Mutations at the interface of a nanobody with a clostridial calycin

The surface covered by the nanobody (VHH) was built mainly from the β-strands of the target, a calycin from Clostridia, together with a few of its loops. It mixed aliphatic and aromatic side chains with polar and charged ones. All structures and binding changes described here came from computational prediction, and none was measured in the laboratory.

Target, possibly one domain of a larger protein: MEVKINIQTIQYNEYGERNVIKVKATGTLYEKKDNTYVLYKEKEDGKETTTSIKIESNKVTIKRFGEINSTMIFKTNQTINSNYATPQGMFVVETKTTKLNIENKEDIIIDIDYDIQIMDMFRGRNIIKINIYNYSV

Starting nanobody: DVQLVESGGGVVQPGGSLRLSCVASGYPGKPLMMGWYRQAPGKEREKVAHIYLDGGTDYADSAKGRFTISRDESKNTVYLQMNSLRPEDTAAYYCRALLGLIGPAYWGQGTLVTVSS

Backbone model:
């Protein structure tokens, strides 16, 4: 099923300075067993990043494939180690999800509040809102 | 708002040098990757160099030994030092950045490099 994806991320660094990132994309929603998957691509001049969002009842997994490959896992009150891969090696990413809300009705709304640390090089907090919908209502 | 702003392009003779700069304005964090791509007329945009969060670098074969990517972390600025330039290096050079694990990659508007007699 074709869907539209809007993602807003508010990023805070360790000094409280903030940045807002917005994504708008069109993708595919499908269901396997009890899980919902949303897949979208971002393509610009022959460069392509594929994003997969796996939505479980109390867990969200976001995988990205492209110039940098990554897996991020979000589950309330859990600290999860993951990584992202570059041609030069792997970077350890630690996330602590402080809030995860999943509304899976006609629209899908996901709210994630998490702390992030990448090696010893970056610490921050991100607040993500994902809205997935279609126009055929 | 995040913007990537390139500078340093121009016209140079074969064998010459240029230094490109790109500033990630409006972004207070550390980019996961910054880099340079180029696009010659009628061709696809191709990687030239990447620099990653830990300072590790990665070059296209055409750039190895002639081009050096570096950065100034205090200003969110990446540089491309281009030496021993050849006519085939003539292209628009674009800055690219990945600012987070979730979200888009960013492109600059480009700066033109022309290598000719």
């Amino acid at each position: 099923m074709e869907v539209k994806i809007n993602i807003q991320t508010i990023q805070y660094n360790e000094y409280g300075e903030r940045n807002v990132i917005k994504v708008k994309a069109t993708g595919t929603l499908y269901e396997k067993k009890d899980n919902t998957y949303v897949l979208y691509k971002e393509k610009e001049d022959g460069k392509e990043t594929t994003t997969s969002i796996k939505i479980e009842s109390n867990k969200v997994t976001i995988k990205r494939f492209g110039e940098i490959n990554s897996t991020m896992i979000f589950k309330t009150n859990q600290t999860i180690n993951s990584n992202y891969a570059t041609p030069q090696g792997m970077f350890v990413v630690e996330t602590k999800t402080t809030k995860l809300n999943i509304e899976n009705k006609e629209d899908i709304i996901i709210d994630i509040d998490y702390d992030i640390q990448i090696m010893d090089m970056f610490r921050g907090r991100n607040i993500i809102k994902i809205n997935i919908y279609n126009y055929s209502v | 708002d995040v913007q990537l702003v390139e500078s340093g392009g121009g016209v140079v003779q074969p064998g010459g040098s240029l230094r490109l700069s790109c500033v990630a304005s409006g972004y207070p964090g550390k980019p996961l990757m910054m880099g340079w791509y180029r696009q010659a007329p009628g061709k696809e945009r191709e990687k030239v160099a990447h620099i990653y969060l830990d300072g590790g670098t990665d070059y296209a074969d055409s750039a190895k030994g002639r081009f050096t990517i570096s950065r100034d972390e205090s200003k969110n600025t990446v540089y491309l030092q281009m030496n021993s330039l050849r006519p085939e290096d003539t292209a628009a050079y674009y800055c690219r950045a990945l600012l987070g694990l979730i979200g888009p990659a960013y492109w600059g508007q480009g700066t033109l490099v022309t290598v000719s007699s």

Residues were numbered sequentially along each chain, without an antibody numbering scheme. Every mutation was made in the nanobody, and each mutant was compared with the template, meaning the best design up to that point.

The CDR2 mutation p.Tyr52Asn was predicted to be severely damaging. Tyr52 had rested against the target's Ile68, Thr86, Pro87, Gln88 and Phe91, whereas the mutant could not be placed reliably on the target. A small amide probably could not replace an aromatic ring across so broad and largely nonpolar a patch. The starting design remained the template.

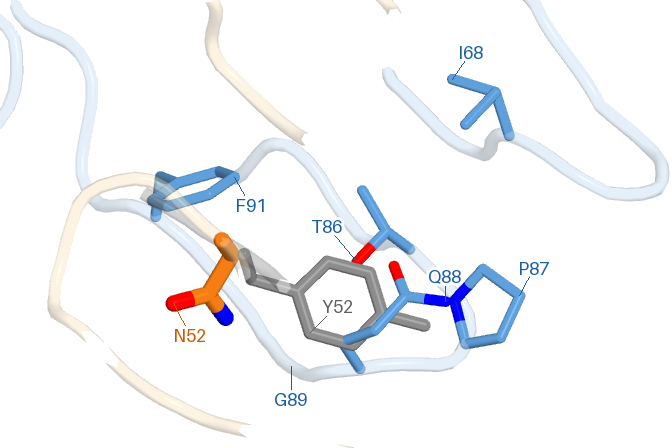
Position 52 in p.Tyr52Asn near target Ile68, Thr86, Pro87, Gln88 and Phe91, with the old side chain in gray, the new one in orange and target residues in blue. Only one of the repeated predictions is pictured each time, with dashes for its possible hydrogen bonds; a bond that most other predictions lack is treated as absent in the text.

Predicted binding was stronger when p.Leu32Val and p.Met33Ile in CDR1 were combined with p.Asp54Asn in CDR2. Leu32 had packed only against target Tyr84, while Val32 also reached Ile68 and Phe91. Ile33 settled against target Ile68, which methionine had only grazed. Asn54 removed a negative charge beside target Phe91, keeping that contact but losing the one with Met121. The two β-branched residues may have fitted the hydrophobic patch more closely, although the gain could not be assigned to any one mutation. All three were carried forward.

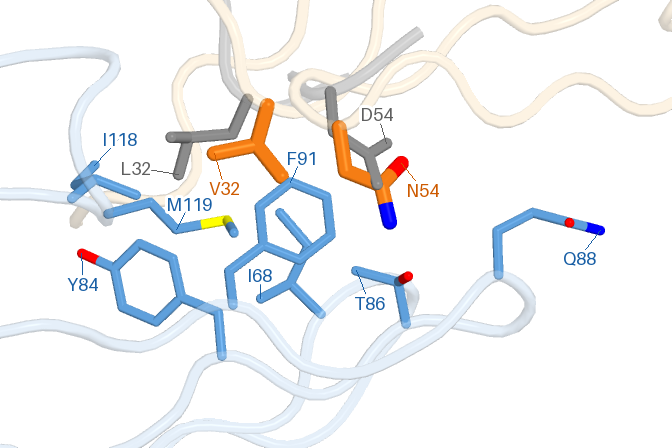
Sites of p.Leu32Val and p.Asp54Asn, shown with target residues including Ile68, Tyr84, Gln88 and Phe91.

On the new template, p.Ile33Ser was far inferior by the score. Serine scarcely reached target Ile68, against which isoleucine had packed, and the neighboring nanobody Val32 lost its contacts with Ile68 and Phe91. A short polar side chain apparently left this nonpolar spot poorly covered, and the mutant was set aside.

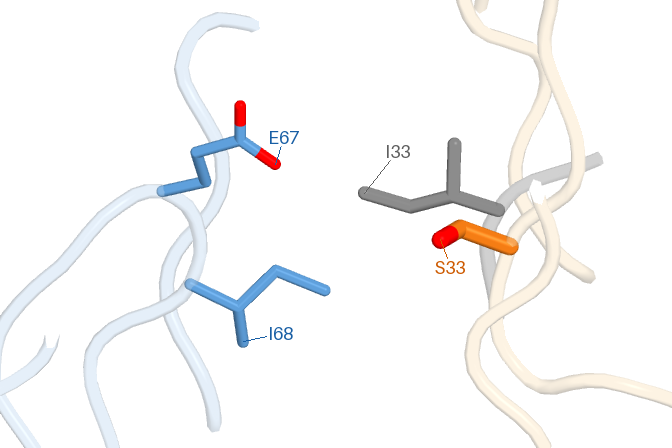
The p.Ile33Ser site beside target Glu67 and Ile68.

In CDR3, p.Leu98Tyr was expected to reduce affinity sharply. Leu98 had lain against target Glu67 and Ile68, and with tyrosine no dependable binding mode emerged. The longer, rigid ring may not have fitted the space that leucine occupied, so Leu98 was retained.

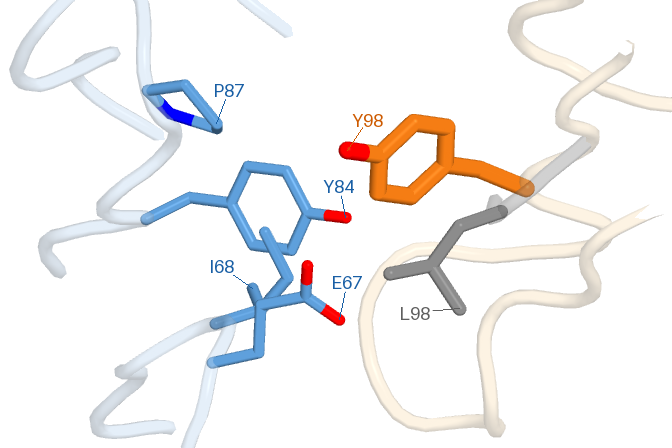
The p.Leu98Tyr site with target Glu67, Ile68, Tyr84 and Pro87.

Further along CDR3, p.Leu101Ile was computed to be highly favorable. Leu101 had packed against target Tyr84, but Ile101 lay against Gln11 and Ile21 instead, and the adjacent nanobody Ile102 gained contacts with target Val23 and Arg64. Since leucine and isoleucine are equal in size and similarly hydrophobic, shape was the likely cause. Branching nearer the backbone seemed to seat this part of the loop on the target's N-terminal strands. This mutant became the template.

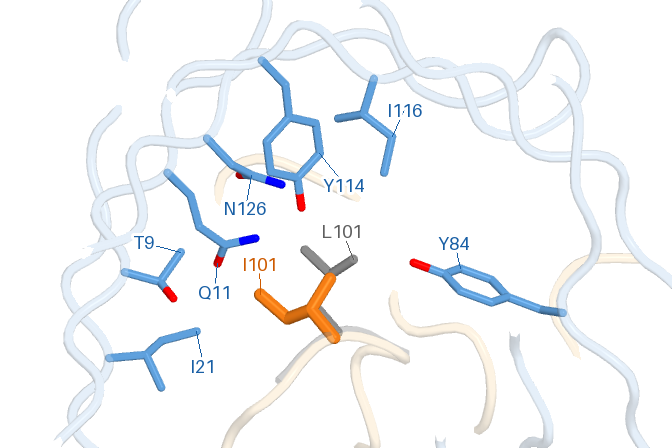
Position 101 in p.Leu101Ile among target residues including Gln11, Ile21 and Tyr84.

The combination of p.Gly26Asp in CDR1 with p.Arg96Gly and p.Leu98Met in CDR3 made predicted binding much weaker. Arg96 had formed salt bridges with target Glu44 and Glu67, which glycine could not supply. The nanobody adopted a different pose, with Met98 against target Thr86, Gln88 and Phe91 rather than Glu67 and Ile68. Position 26, marginal as glycine, made no consistent contact as aspartate. Loss of the charge pairing was a plausible cause, but it was not tested alone. None of the three was kept.

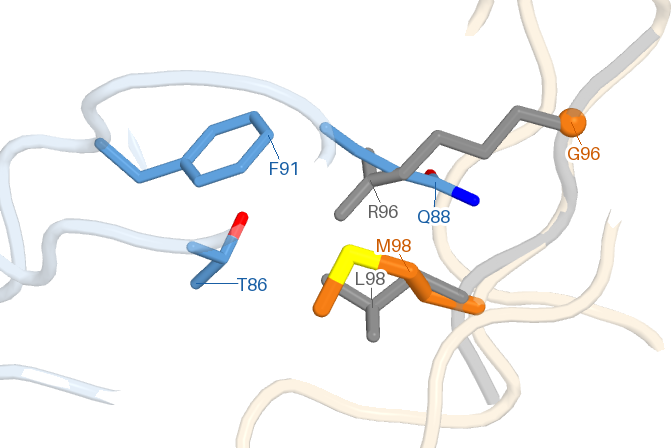
Sites of p.Leu98Met and p.Arg96Gly near target Thr86, Gln88 and Phe91, with the template laid onto the mutant's pose.

Back in CDR1, p.Ile33Val proved markedly inferior by the score. Valine still packed against target Ile68, so the local contacts did not explain the size of the loss. Elsewhere, nanobody Ile101 left target Gln11 and Ile21 for Arg64 and Met72, and nanobody Asn54 lost a hydrogen bond to the backbone of target Gln88. Taken with the serine mutant, this suggested that the full bulk of isoleucine helped hold the loops in place. Ile33 stayed.

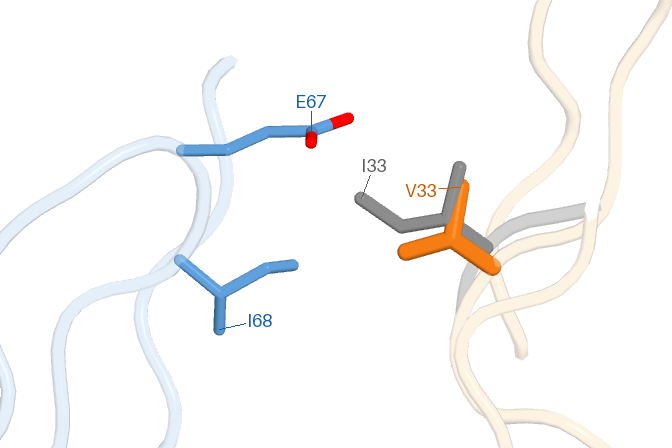
The p.Ile33Val site next to target Glu67 and Ile68.

A mutant carrying p.Gly29Phe, p.Val32Leu and p.Ile101Leu was computed to be strongly unfavorable. Phe29 added contacts with target Gln11, Asn13 and Asn19, where glycine had contributed almost nothing. However, Leu32 kept only target Ile68, losing Tyr84 and Phe91, and Leu101 moved from Gln11 and Ile21 to Ile68, Met72 and Tyr84, with a backbone hydrogen bond to Arg64. The result agreed with the earlier preference for isoleucine at 101, though the other two mutations could have contributed. The template was unchanged.

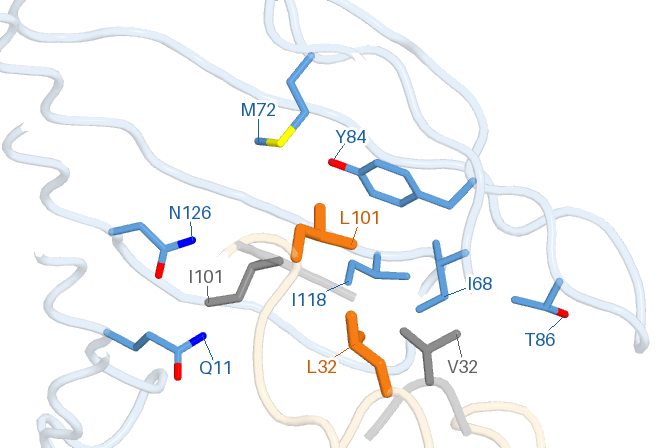
Sites of p.Ile101Leu and p.Val32Leu with target residues including Gln11, Ile68, Met72 and Tyr84.

Together, p.Tyr27His in CDR1 and p.Gly103Arg and p.Pro104Val in CDR3 were expected to lower affinity substantially. The original residues had all made only glancing contact. His27 formed backbone hydrogen bonds with target Asn13 and Glu17, Val104 packed against target Ile21, and Arg103 paired with target Glu42 and Glu44 while approaching the like-charged Arg64. The pose shifted, and nanobody Val32 lost target Ile68. Charge repulsion, or a loop that relied on glycine and proline for its shape, may have outweighed the new contacts. These mutations were dropped.

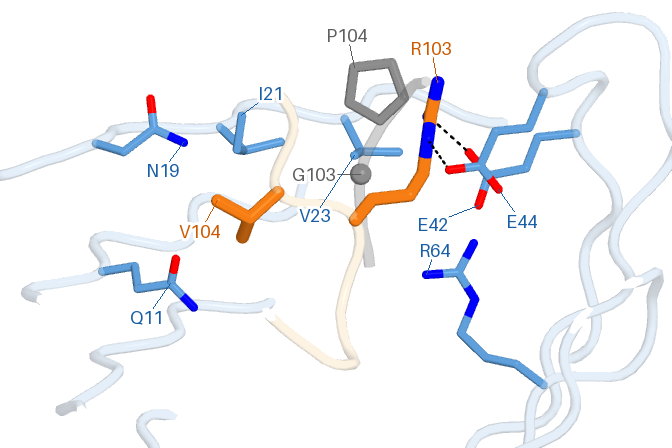
Sites of p.Gly103Arg and p.Pro104Val with target residues including Ile21, Glu42, Glu44 and Arg64.

In CDR2, p.Leu53Ile was predicted to be very damaging. Both side chains packed against target Phe91, Ile118 and Met121, so the explanation was not evident at the site itself. Nearby, nanobody Tyr52 and Asn54 lost their contacts with target Gln88, and nanobody Val32 lost target Tyr84. β-branching may have distorted CDR2 here, even though the same exchange had helped at 101. Leu53 was kept.

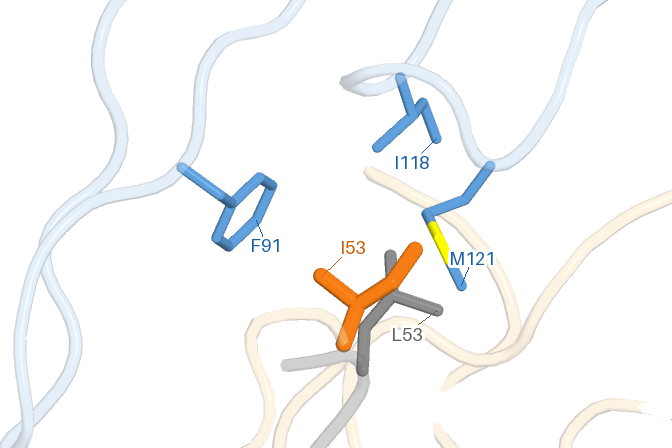
The p.Leu53Ile site facing target Phe91, Ile118 and Met121.

Predicted binding was far weaker with p.Val32Tyr, p.Arg96Phe and p.Pro104Ser, and this mutant was discarded. No trustworthy complex was obtained. Tyrosine may have crowded the place Val32 held among target Ile68, Tyr84 and Phe91, and phenylalanine could not reproduce the salt bridges of Arg96. Pro104 had made little contact but may have constrained CDR3. These effects could not be separated.

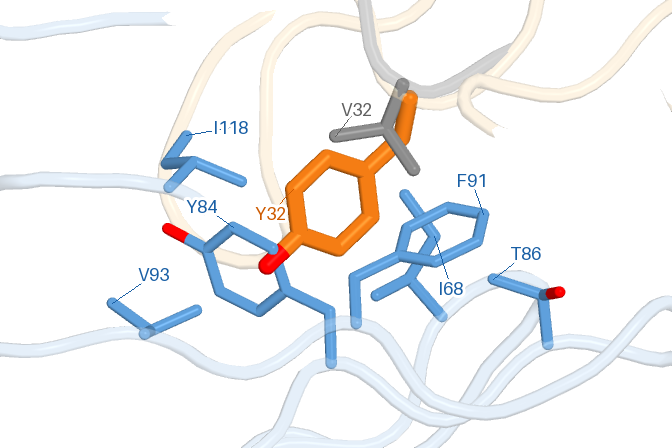
The p.Val32Tyr site near target Ile68, Tyr84 and Phe91, with the mutant laid onto the template's pose.

By the score, p.Leu98Val was greatly inferior to the template. The shorter side chain hardly reached target Glu67 and Ile68, while nanobody Ile101 lost target Gln11 and Ile21 and nanobody Ile102 lost target Val23. Since tyrosine had also fared poorly, as had methionine in combination, the position appeared to need the particular reach and shape of leucine, which was again retained.

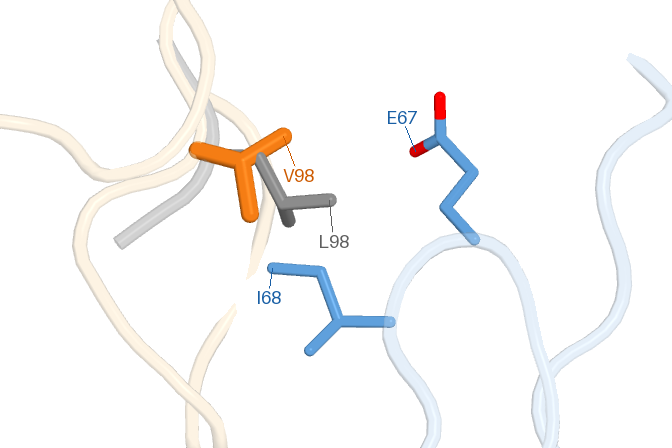
The p.Leu98Val site alongside target Glu67 and Ile68.

The CDR2 mutation p.Gly56Tyr was computed to be very unfavorable and was not adopted. Gly56 had only brushed target Gln88, yet the mutant had no well-defined position on the target. Contacts alone did not account for this. The loop may have needed a backbone conformation accessible to glycine, or lacked room for a ring.

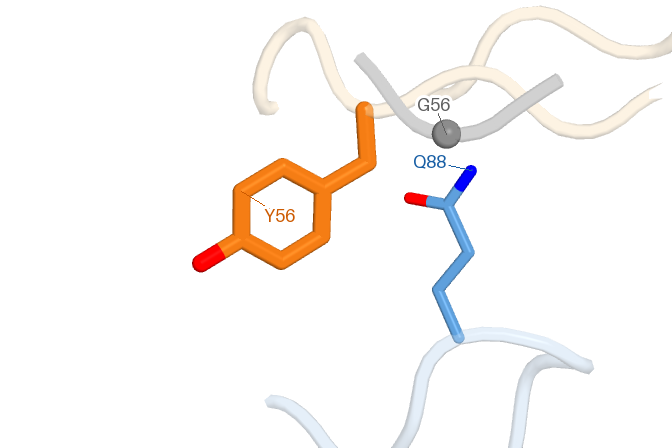
The p.Gly56Tyr site near target Gln88.

In CDR3, p.Leu99Gln was expected to enhance affinity. Leu99 had sat near target Gln11 and Ile21 with little contact, whereas Gln99 formed a hydrogen bond with Gln11. Nanobody Lys30 also gained packing against target Phe122, and framework Tyr37 regained a hydrogen bond to target Lys47. An amide probably suited this polar neighbor better than an underused hydrophobic group had. The mutant became the template.

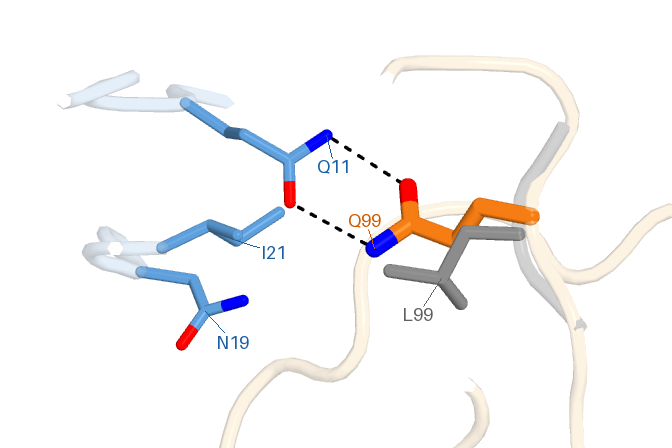
Position 99 in p.Leu99Gln with target Gln11, Asn19 and Ile21.

The set p.Gly29Ser, p.Asp58Thr and p.Arg96Phe was predicted to be highly damaging, and the template was retained. The complex could not be modelled with confidence. Gly29 and Asp58 had been only loosely in touch with target Gln11 and Gln88, respectively, whereas Arg96 had bridged target Glu44 and Glu67. Every mutant lacking this arginine had fared badly, which pointed to its charge, although each carried other mutations too.

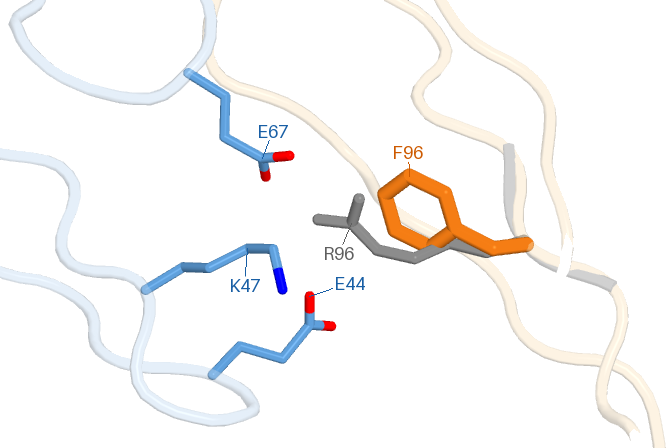
The p.Arg96Phe site with target Glu44, Lys47 and Glu67, with the mutant laid onto the template's pose.

The best design overall carried p.Leu32Val, p.Met33Ile, p.Asp54Asn, p.Leu99Gln and p.Leu101Ile. It was far superior to the starting nanobody by the score, and its interface was predicted with confidence.

Final nanobody: DVQLVESGGGVVQPGGSLRLSCVASGYPGKPVIMGWYRQAPGKEREKVAHIYLNGGTDYADSAKGRFTISRDESKNTVYLQMNSLRPEDTAAYYCRALQGIIGPAYWGQGTLVTVSS

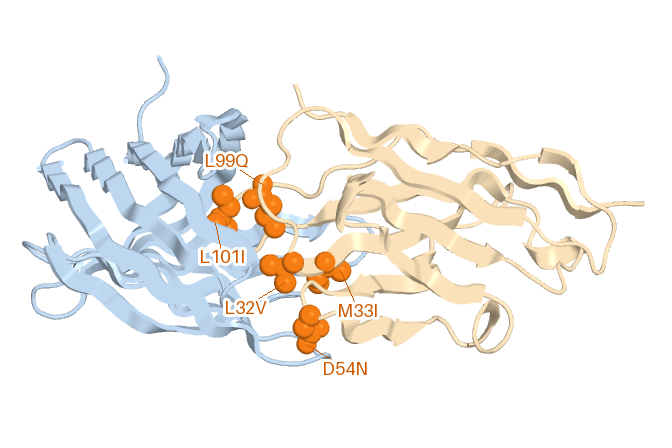
The whole final complex, with the target in pale blue, the nanobody in pale orange and side chains that differ from the start as orange spheres.

The predictions favored closely fitted nonpolar side chains over the target's Ile68, Tyr84, Phe91 and Met121. These were isoleucine at nanobody position 33 and leucine at 53 and 98, along with Val32, whose benefit was never isolated. In CDR2 they favored the ring of Tyr52 against target Thr86, Pro87 and Gln88, and glycine at 56, while Asn54 and Thr57 supplied hydrogen bonds to Gln88. On the target's N-terminal strands, they favored Ile101 against Gln11 and Ile21, with Ile102 packed beside it, and an amide at 99 to pair with Gln11.

The target's Glu44 and Glu67 appeared to call for a positive charge at nanobody position 96, and the untested framework residues Tyr37, Arg45 and Trp107 met target Lys47, Asp45 and Glu44. The predictions argued against shrinking nanobody residues 33, 52 or 98, against tyrosine at 56 or 98, and, less directly, against removing Arg96. They also warned against treating aliphatic residues as interchangeable, since one methyl group moved or removed was enough to change predicted binding greatly.